A tryptophan, the penultimate residue of the target chain, was the most distinctive feature of the site examined here. The target was a bacterial methylated-DNA--protein-cysteine methyltransferase, and the starting design was a 93-residue minibinder. All structures and binding effects were computed rather than measured, and may be mistaken.

Target sequence: MFVVESPIGPLGVVVEGDVVVGVRFGAGPGTDTAHPASEQLRRYFTGELTDFTVPVEMRGGSEFERAVWAEIAKIPYGEMLTYGAIATALGDPGAARAVGTACNHNPVPVIVPCHRVVGAGGKMVGFGGGLERKRKLLELEARVALTRAWS

Starting design: SIKKALKELIKLLKEVKKHKNDDDNEDEIDKYFFEFQKIERKIIREYKKKGKKKSKDYKQKLKDILLLILEFILGPEKGDDDIVDEVEKLLKD

Predicted structure:
């Protein structure tokens, strides 16, 4: 595990070779490393990168949780979906609460963008890293997406 | 049309100004942020359809105003009458 400094605090990044298998909020002090994920995270937080290309492996989780994470991965930069919209996309429109639980269990937040999932009317009801971190991620993406849409 | 979306934006801005002037309910910022993004996507869609015939100055003013509004919704500042006036200027173009 190595640590990447960010506007949302230090991020612990768990890798196996080139593959990212975990991201942890609020990591202790750590050292920078020359890894593609570290470079992409730095560029993400400066607004230079909108699409991660580093390999990711989602480990654990139920079949339902893995399906939720796959849907989350499709949400474009600067956009948001509701928990209910994801539940409907999975063919289970009554599963919004279970989608929320799956989002909180996302082992690779930021890179797999569970912060882009919100409650009805944009309500920020949960995030494994806390609501302030979620808001900061969405604000960053909104500013960058707006600037790029008009370029 | 872009004019319809700009009218929606003016309505949103007036609600945001009222909320900030009341000094209560900062938890509604997320609601306004979400509504702003819906209106912005509509403006982008309409601009791509018909707005390309507008001047380069119009495009730049629209971009600058949308960024200013985003910062107003997210920031701590209360009441900014100039934002509504700037959107109204674009509505007349």
């Amino acid at each position: 595990m190595f640590v990447v400094e960010s506007p949302i605090g230090p991020l612990g990044v768990v890798v196996e070779g080139d593959v990212v298998v975990g991201v942890r909020f609020g990591a202790g002090p750590g050292t920078d490393t020359a890894h593609p994920a570290s470079e992409q995270l730095r560029r993400y937080f400066t607004g230079e990168l909108t699409d991660f290309t580093v390999p990711v492996e989602m480990r654990g989780g139920s079949e339902f949780e893995r399906a939720v994470w796959a849907e989350i991965a499709k949400i474009p930069y600067g956009e948001m979906l509701t928990y209910g919209a994801i539940a409907t996309a999975l063919g289970d429109p009554g599963a919004a609460r279970a989608v929320g639980t799956a989002c909180n269990h996302n082992p690779v937040p930021v890179i797999v963008p569970c912060h882009r999932v919100v409650g009805a009317g944009g309500k920020m009801v949960g995030f494994g890293g806390g609501l302030e971190r979620k808001r900061k991620l969405l604000e960053l993406e909104a500013r960058v997406a707006l600037t790029r849409a008009w370029s | 049309s872009i004019k319809k979306a700009l009218k929606e934006l003016i309505k949103l801005l007036k609600e945001v100004k009222k909320h900030k002037n009341d000094d209560d309910n900062e938890d509604e910022i997320d609601k306004y942020f979400f509504e702003f993004q819906k209106i912005e996507r509509k403006i982008i869609r309409e601009y791509k359809k018909k707005g390309k015939k507008k001047s380069k100055d119009y495009k730049q003013k629209l971009k600058d105003i949308l960024l200013l509004i985003l910062e107003f919704i997210l920031g701590p500042e209360k009441g900014d009458d100039d934002i509504v006036d700037e959107v109204e200027k674009l509505l007349k173009d």

That tryptophan, Trp150, ended a target helix that also presented Arg135, Leu138, Ala142, Arg143 and Leu146. Nearby loops contributed Met80, Val118, Gly121 and Gly122. The binder met this surface with its second and third helices. Below, residues numbered 30 to 74 are the binder's, and those from 78 upward are the target's.

## Step 1: F34S

The F34S variant was predicted to bind more weakly than the starting design. Phe34, in the binder's second helix, had rested against the target's Met80, Val118, Gly121 and Gly122, whereas serine kept no lasting contact. The binder shifted, and its Asp30 lost a salt bridge to Arg135. Glycines leave backbone exposed for a flat ring to cover, and serine was probably too small to do so.

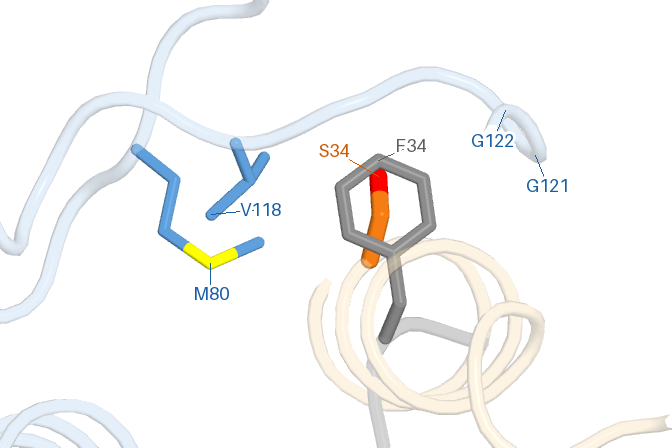
F34S near the target's Met80, Val118, Gly121 and Gly122, with the old side chain gray, the new one orange and target residues blue. Here and below, any dashes link polar atoms that lie close in one sampled model; only those that persist from model to model count as bonds in the text.

## Step 2: F33D

With F33D in place, the target was engaged far less well in the model. The binder's Phe33 had lain against Leu138 and Ala142 on the target helix, and the aspartate variant could not be placed reliably. Burying a carboxylate against nonpolar side chains is costly, which may explain the loss.

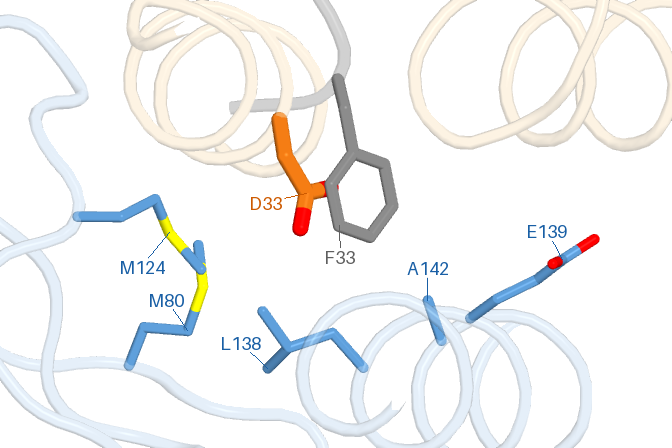
F33D with the target's Met80, Met124, Leu138, Glu139 and Ala142.

## Step 3: L67Y

Predicted affinity following L67Y turned out lower. Like the leucine it replaced in the third helix, tyrosine touched the target's Leu146, but the binder's Phe36 lost its own contact with that residue. The larger ring may have disturbed the packing shared between the helices.

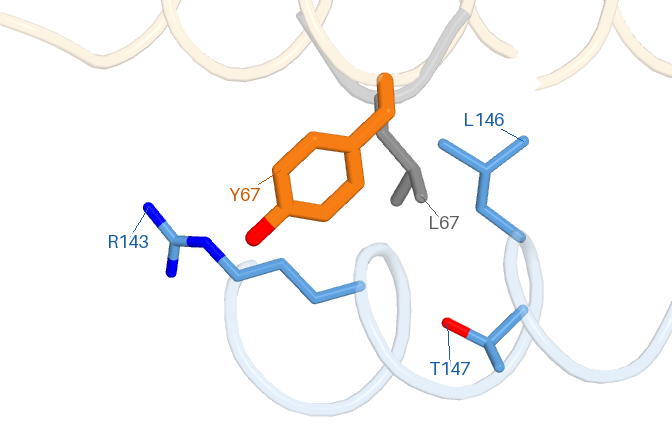
L67Y with the target's Arg143, Leu146 and Thr147.

## Step 4: L66Q

The computed effect of L66Q on binding was severely detrimental. Leu66, in the binder's third helix, had fitted against both Leu146 and Trp150 of the target, and with glutamine no dependable binding mode emerged. A polar amide was presumably ill suited to these hydrophobic neighbors.

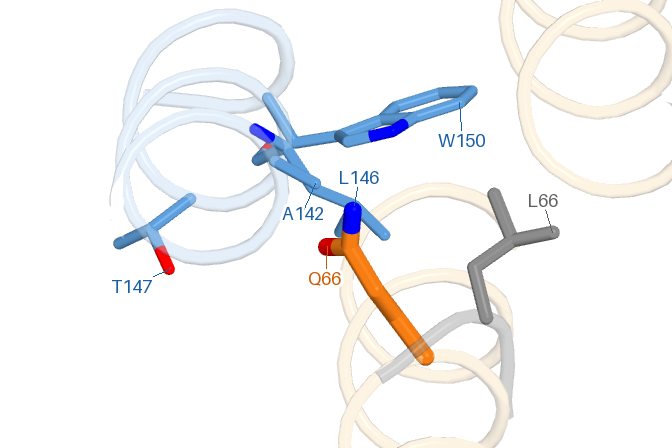
L66Q, with the variant laid onto the earlier design's pose, beside the target's Ala142, Leu146, Thr147 and Trp150.

## Step 5: E71Y

The E71Y variant's modelled grip on the target was looser than before. Glu71, in the third helix, had formed a salt bridge with the target's Arg143, while the uncharged tyrosine only grazed Glu139. Elsewhere, the binder's Asp30 exchanged its salt bridge to Arg135 for contacts with Val118 and the Gly119 backbone, and Phe34 left the glycines. Lost charge pairing was a plausible cause.

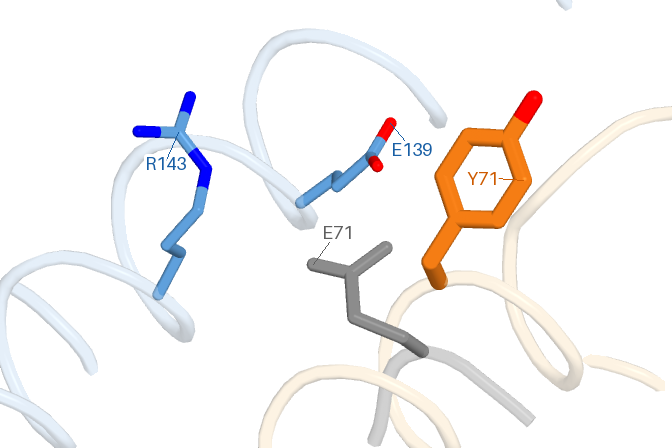
E71Y with the target's Glu139 and Arg143.

## Step 6: E71W

E71W in the binder was predicted to weaken binding greatly. It too removed the acidic partner of the target's Arg143, and the complex could no longer be modelled with confidence. The bulkier indole may have added a steric problem to the loss of charge.

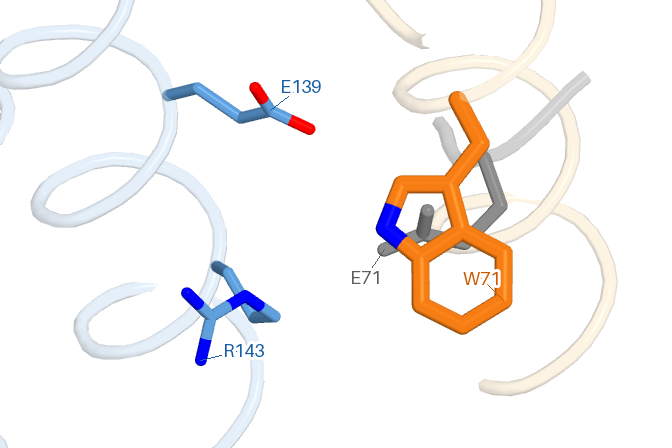
E71W with the target's Glu139 and Arg143.

## Step 7: I43L

For the I43L variant, computed binding was much stronger than that of the starting design. Both isoleucine and leucine contacted the target's Trp150 from the second helix, but new hydrogen bonds appeared nearby: from the binder's Glu40 to Trp150, from Lys59 to the Ser151 backbone, and from Lys63 to Ser151. Leucine branches farther from the backbone and may have seated the indole more favorably. This variant became the best design so far.

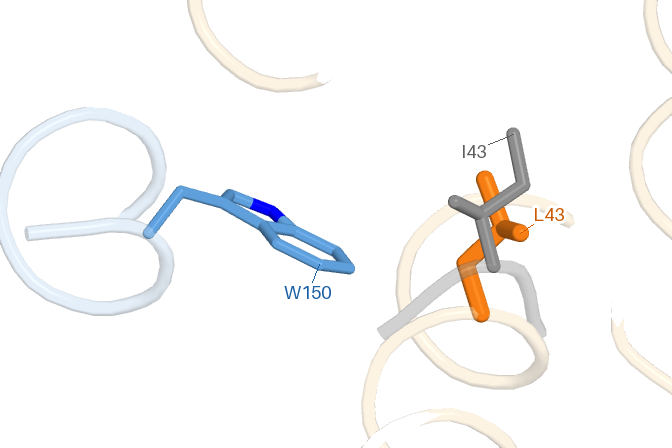
I43L with the target's Trp150.

## Step 8: L43V

With L43V in place, the target was predicted to be engaged far worse than by the I43L design. Valine made no sustained contact with Trp150, and the hydrogen bonds gained in the previous step disappeared. As all three residues tried here were hydrophobic, reach and shape probably decided their order. Leu43 was retained.

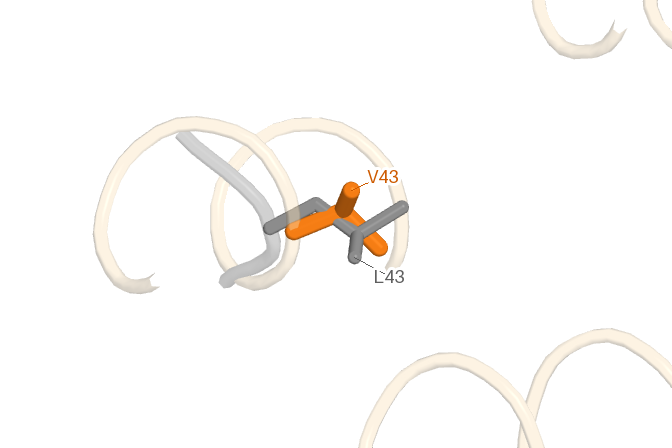
L43V, with the old binder laid onto the new pose and no target residue close enough to be drawn.

## Step 9: E71Y with Leu43 present

Predicted affinity following E71Y, now made in the I43L design, turned out much lower. In this background Glu71 only brushed the target's Arg143. Tyrosine found no steady partner, and the binder's Lys63 lost its hydrogen bond to Ser151. These modest changes did not explain so large a drop, although longer-range attraction between glutamate and arginine may have mattered.

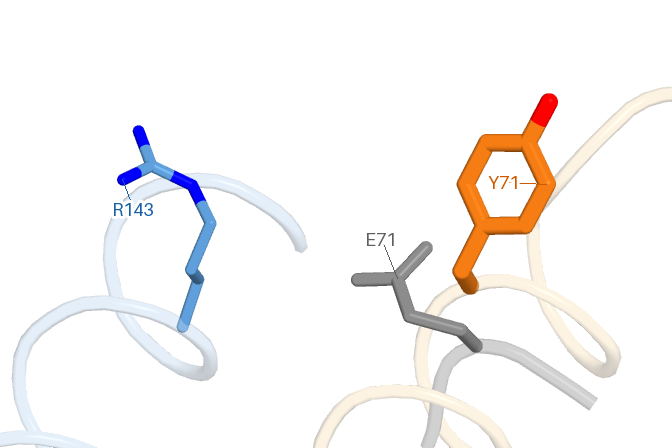
E71Y with the target's Arg143.

## Step 10: F34L

The effect of F34L on modelled binding was unfavorable. Leucine kept the contact with the target's Met80 but gave up Val118, Gly121 and Gly122. The binder's Asp30 also parted from Arg135, and Lys63 lost its bond to Ser151. Together with the serine result, this suggested that the loop patch needed a broad side chain as well as a hydrophobic one.

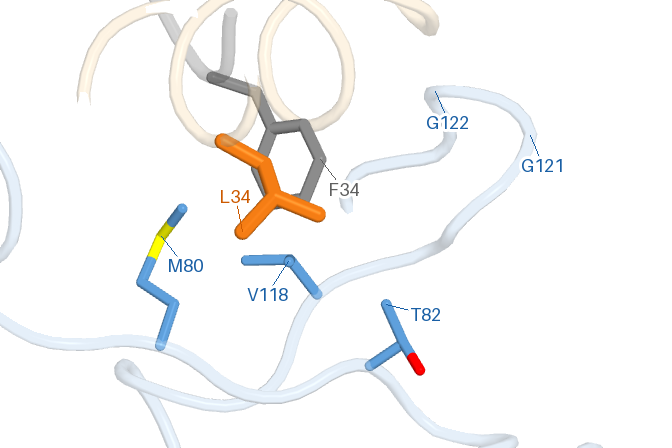
F34L with the target's Met80, Thr82, Val118, Gly121 and Gly122.

## Step 11: D30S

The D30S variant was predicted to hold the target more loosely than the best design so far. Asp30, in the second helix, had touched the target's Met124 and paired with Arg135. Serine instead met Val118 and hydrogen-bonded to the Gly119 backbone. The binder moved, drawing Phe33 off Leu138 and Phe34 off the glycines, so the salt bridge may have helped to position both rings.

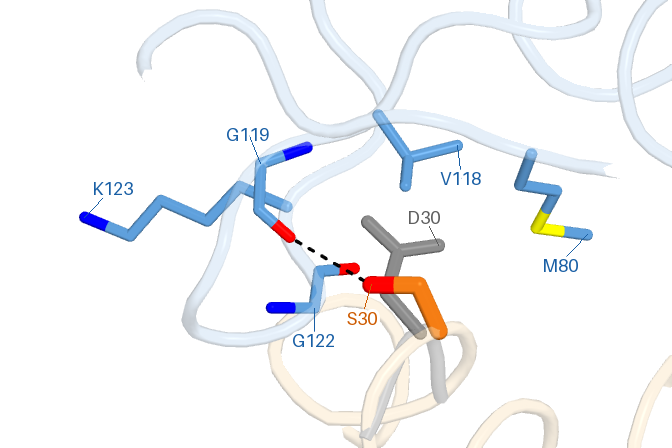
D30S, with the old binder laid onto the new pose, beside the target's Met80, Val118, Gly119, Gly122 and Lys123.

## Step 12: K63V

K63V in the binder sharply weakened computed binding. From the third helix, Lys63 had lain along the target's Thr147 and Trp150 and hydrogen-bonded to Ser151, but valine reached only Trp150. The binder was displaced, separating Asp30 from Arg135 and Phe34 from the glycines. Valine's short reach and poor helix propensity may both have contributed.

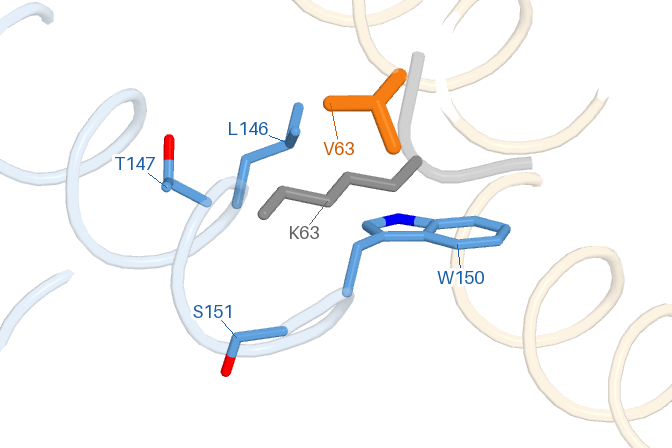
K63V with the target's Leu146, Thr147, Trp150 and Ser151.

## Step 13: E40H

The E40H variant was predicted to bind more strongly than the best design so far. Glu40, in the second helix, had contacted the target's Leu146 and hydrogen-bonded to Trp150. Histidine did the same and also packed against Trp150, probably because its ring offers both a flat face and polar nitrogens. The binder's Phe33 and Gln37 gained contact with Met80. Lys63 lost its bond to Ser151, which was thus apparently dispensable. E40H was carried forward with I43L.

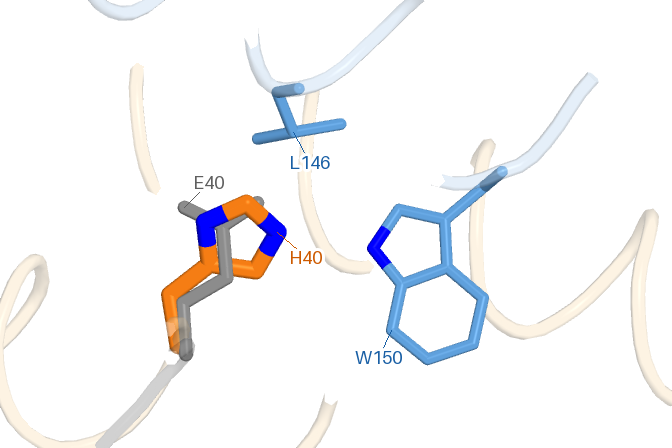
E40H with the target's Leu146 and Trp150.

## Step 14: K59R

With K59R in place, the target was engaged about equally well in the model. Lys59, in the third helix, had touched Trp150 and hydrogen-bonded to the Ser151 backbone. Arginine added bonds to the backbone of Ala149 and Trp150, but these may have been too exposed to water to bring a net gain. Lysine was kept.

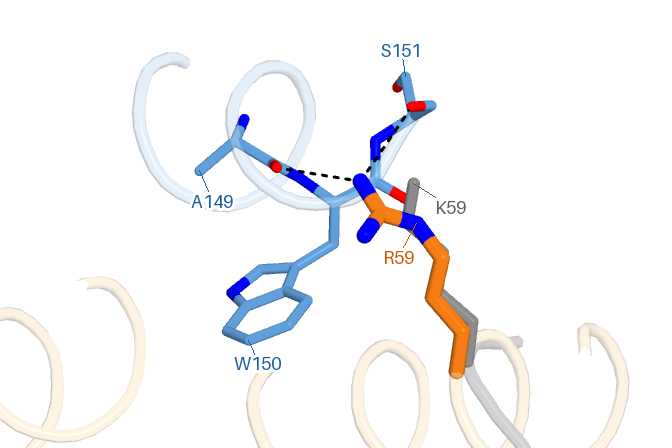
K59R with the target's Ala149, Trp150 and Ser151.

## Step 15: F34W

Predicted affinity following F34W was essentially unchanged. Tryptophan preserved the phenylalanine's contacts with the target's Met80, Val118, Gly121 and Gly122 and extended to Thr82. Either aromatic ring seemed sufficient to cover the patch, and Phe34 stayed.

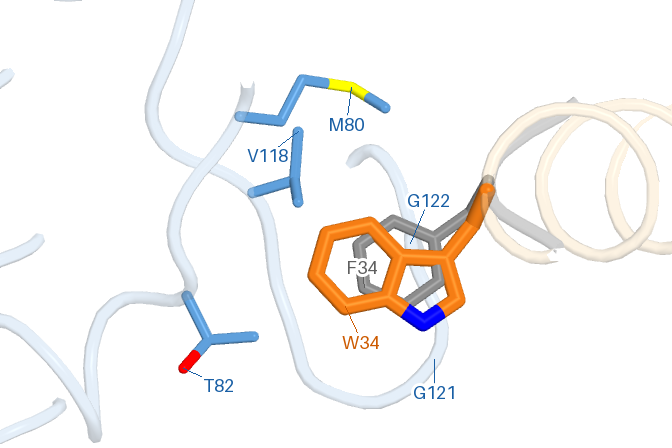
F34W with the target's Met80, Thr82, Val118, Gly121 and Gly122.

## Step 16: R41K

The computed effect of R41K on binding was roughly neutral. Arg41, in the second helix, had leaned against the target's Glu79, and lysine formed a salt bridge with it. Both are long and positively charged, so the new pairing probably added little. The substitution was not adopted.

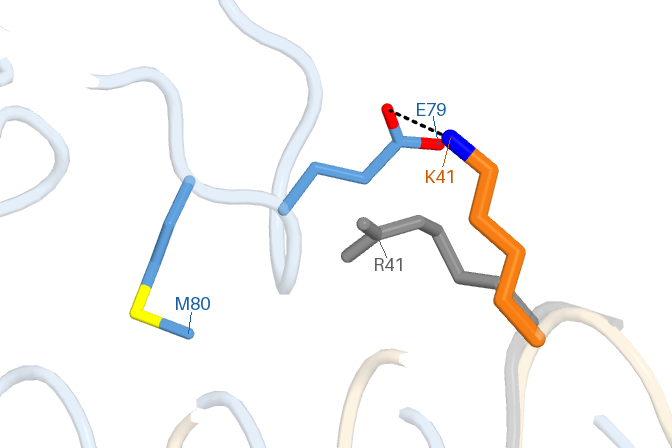
R41K with the target's Glu79 and Met80.

## The resulting design and the demands of the site

The best design overall carried I43L and E40H. It was predicted to bind far better than the starting design, with a confidently modelled interface.

Final design: SIKKALKELIKLLKEVKKHKNDDDNEDEIDKYFFEFQKIHRKLIREYKKKGKKKSKDYKQKLKDILLLILEFILGPEKGDDDIVDEVEKLLKD

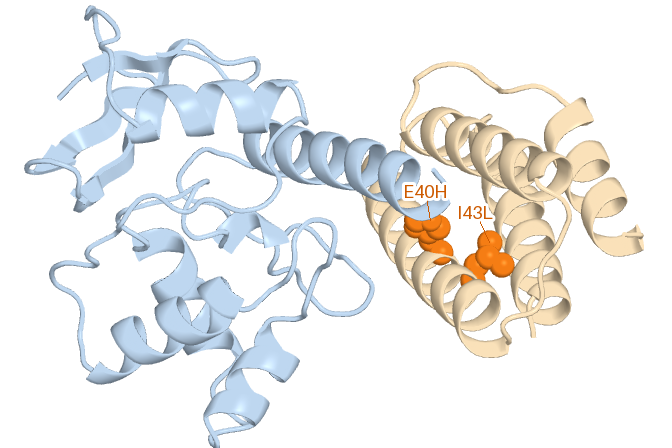
The whole final complex, with the target pale blue, the binder pale orange and the side chains that differ from the start as orange spheres.

The predictions favored close packing around the target's Trp150 and Leu146, where both retained substitutions lay. In the binder, this meant leucine at 43, a hydrogen-bonding histidine ring at 40, leucines at 66 and 67, and a long lysine at 63. Toward the other end of the site, they favored phenylalanine at 33 against Leu138 and Ala142, and phenylalanine or tryptophan at 34 over the glycine-containing loop. Acidic residues at 30 and 71 complemented the target's Arg135 and Arg143, while binder positions 41 and 59 accepted either lysine or arginine.

The predictions disfavored aspartate at 33 and glutamine at 66, valine at 43 or 63, smaller side chains at 34, serine at 30, and aromatic replacements at 67 or 71. Extra contacts alone did not ensure a predicted gain, and the improvements came from refining the fit around the target's tryptophan.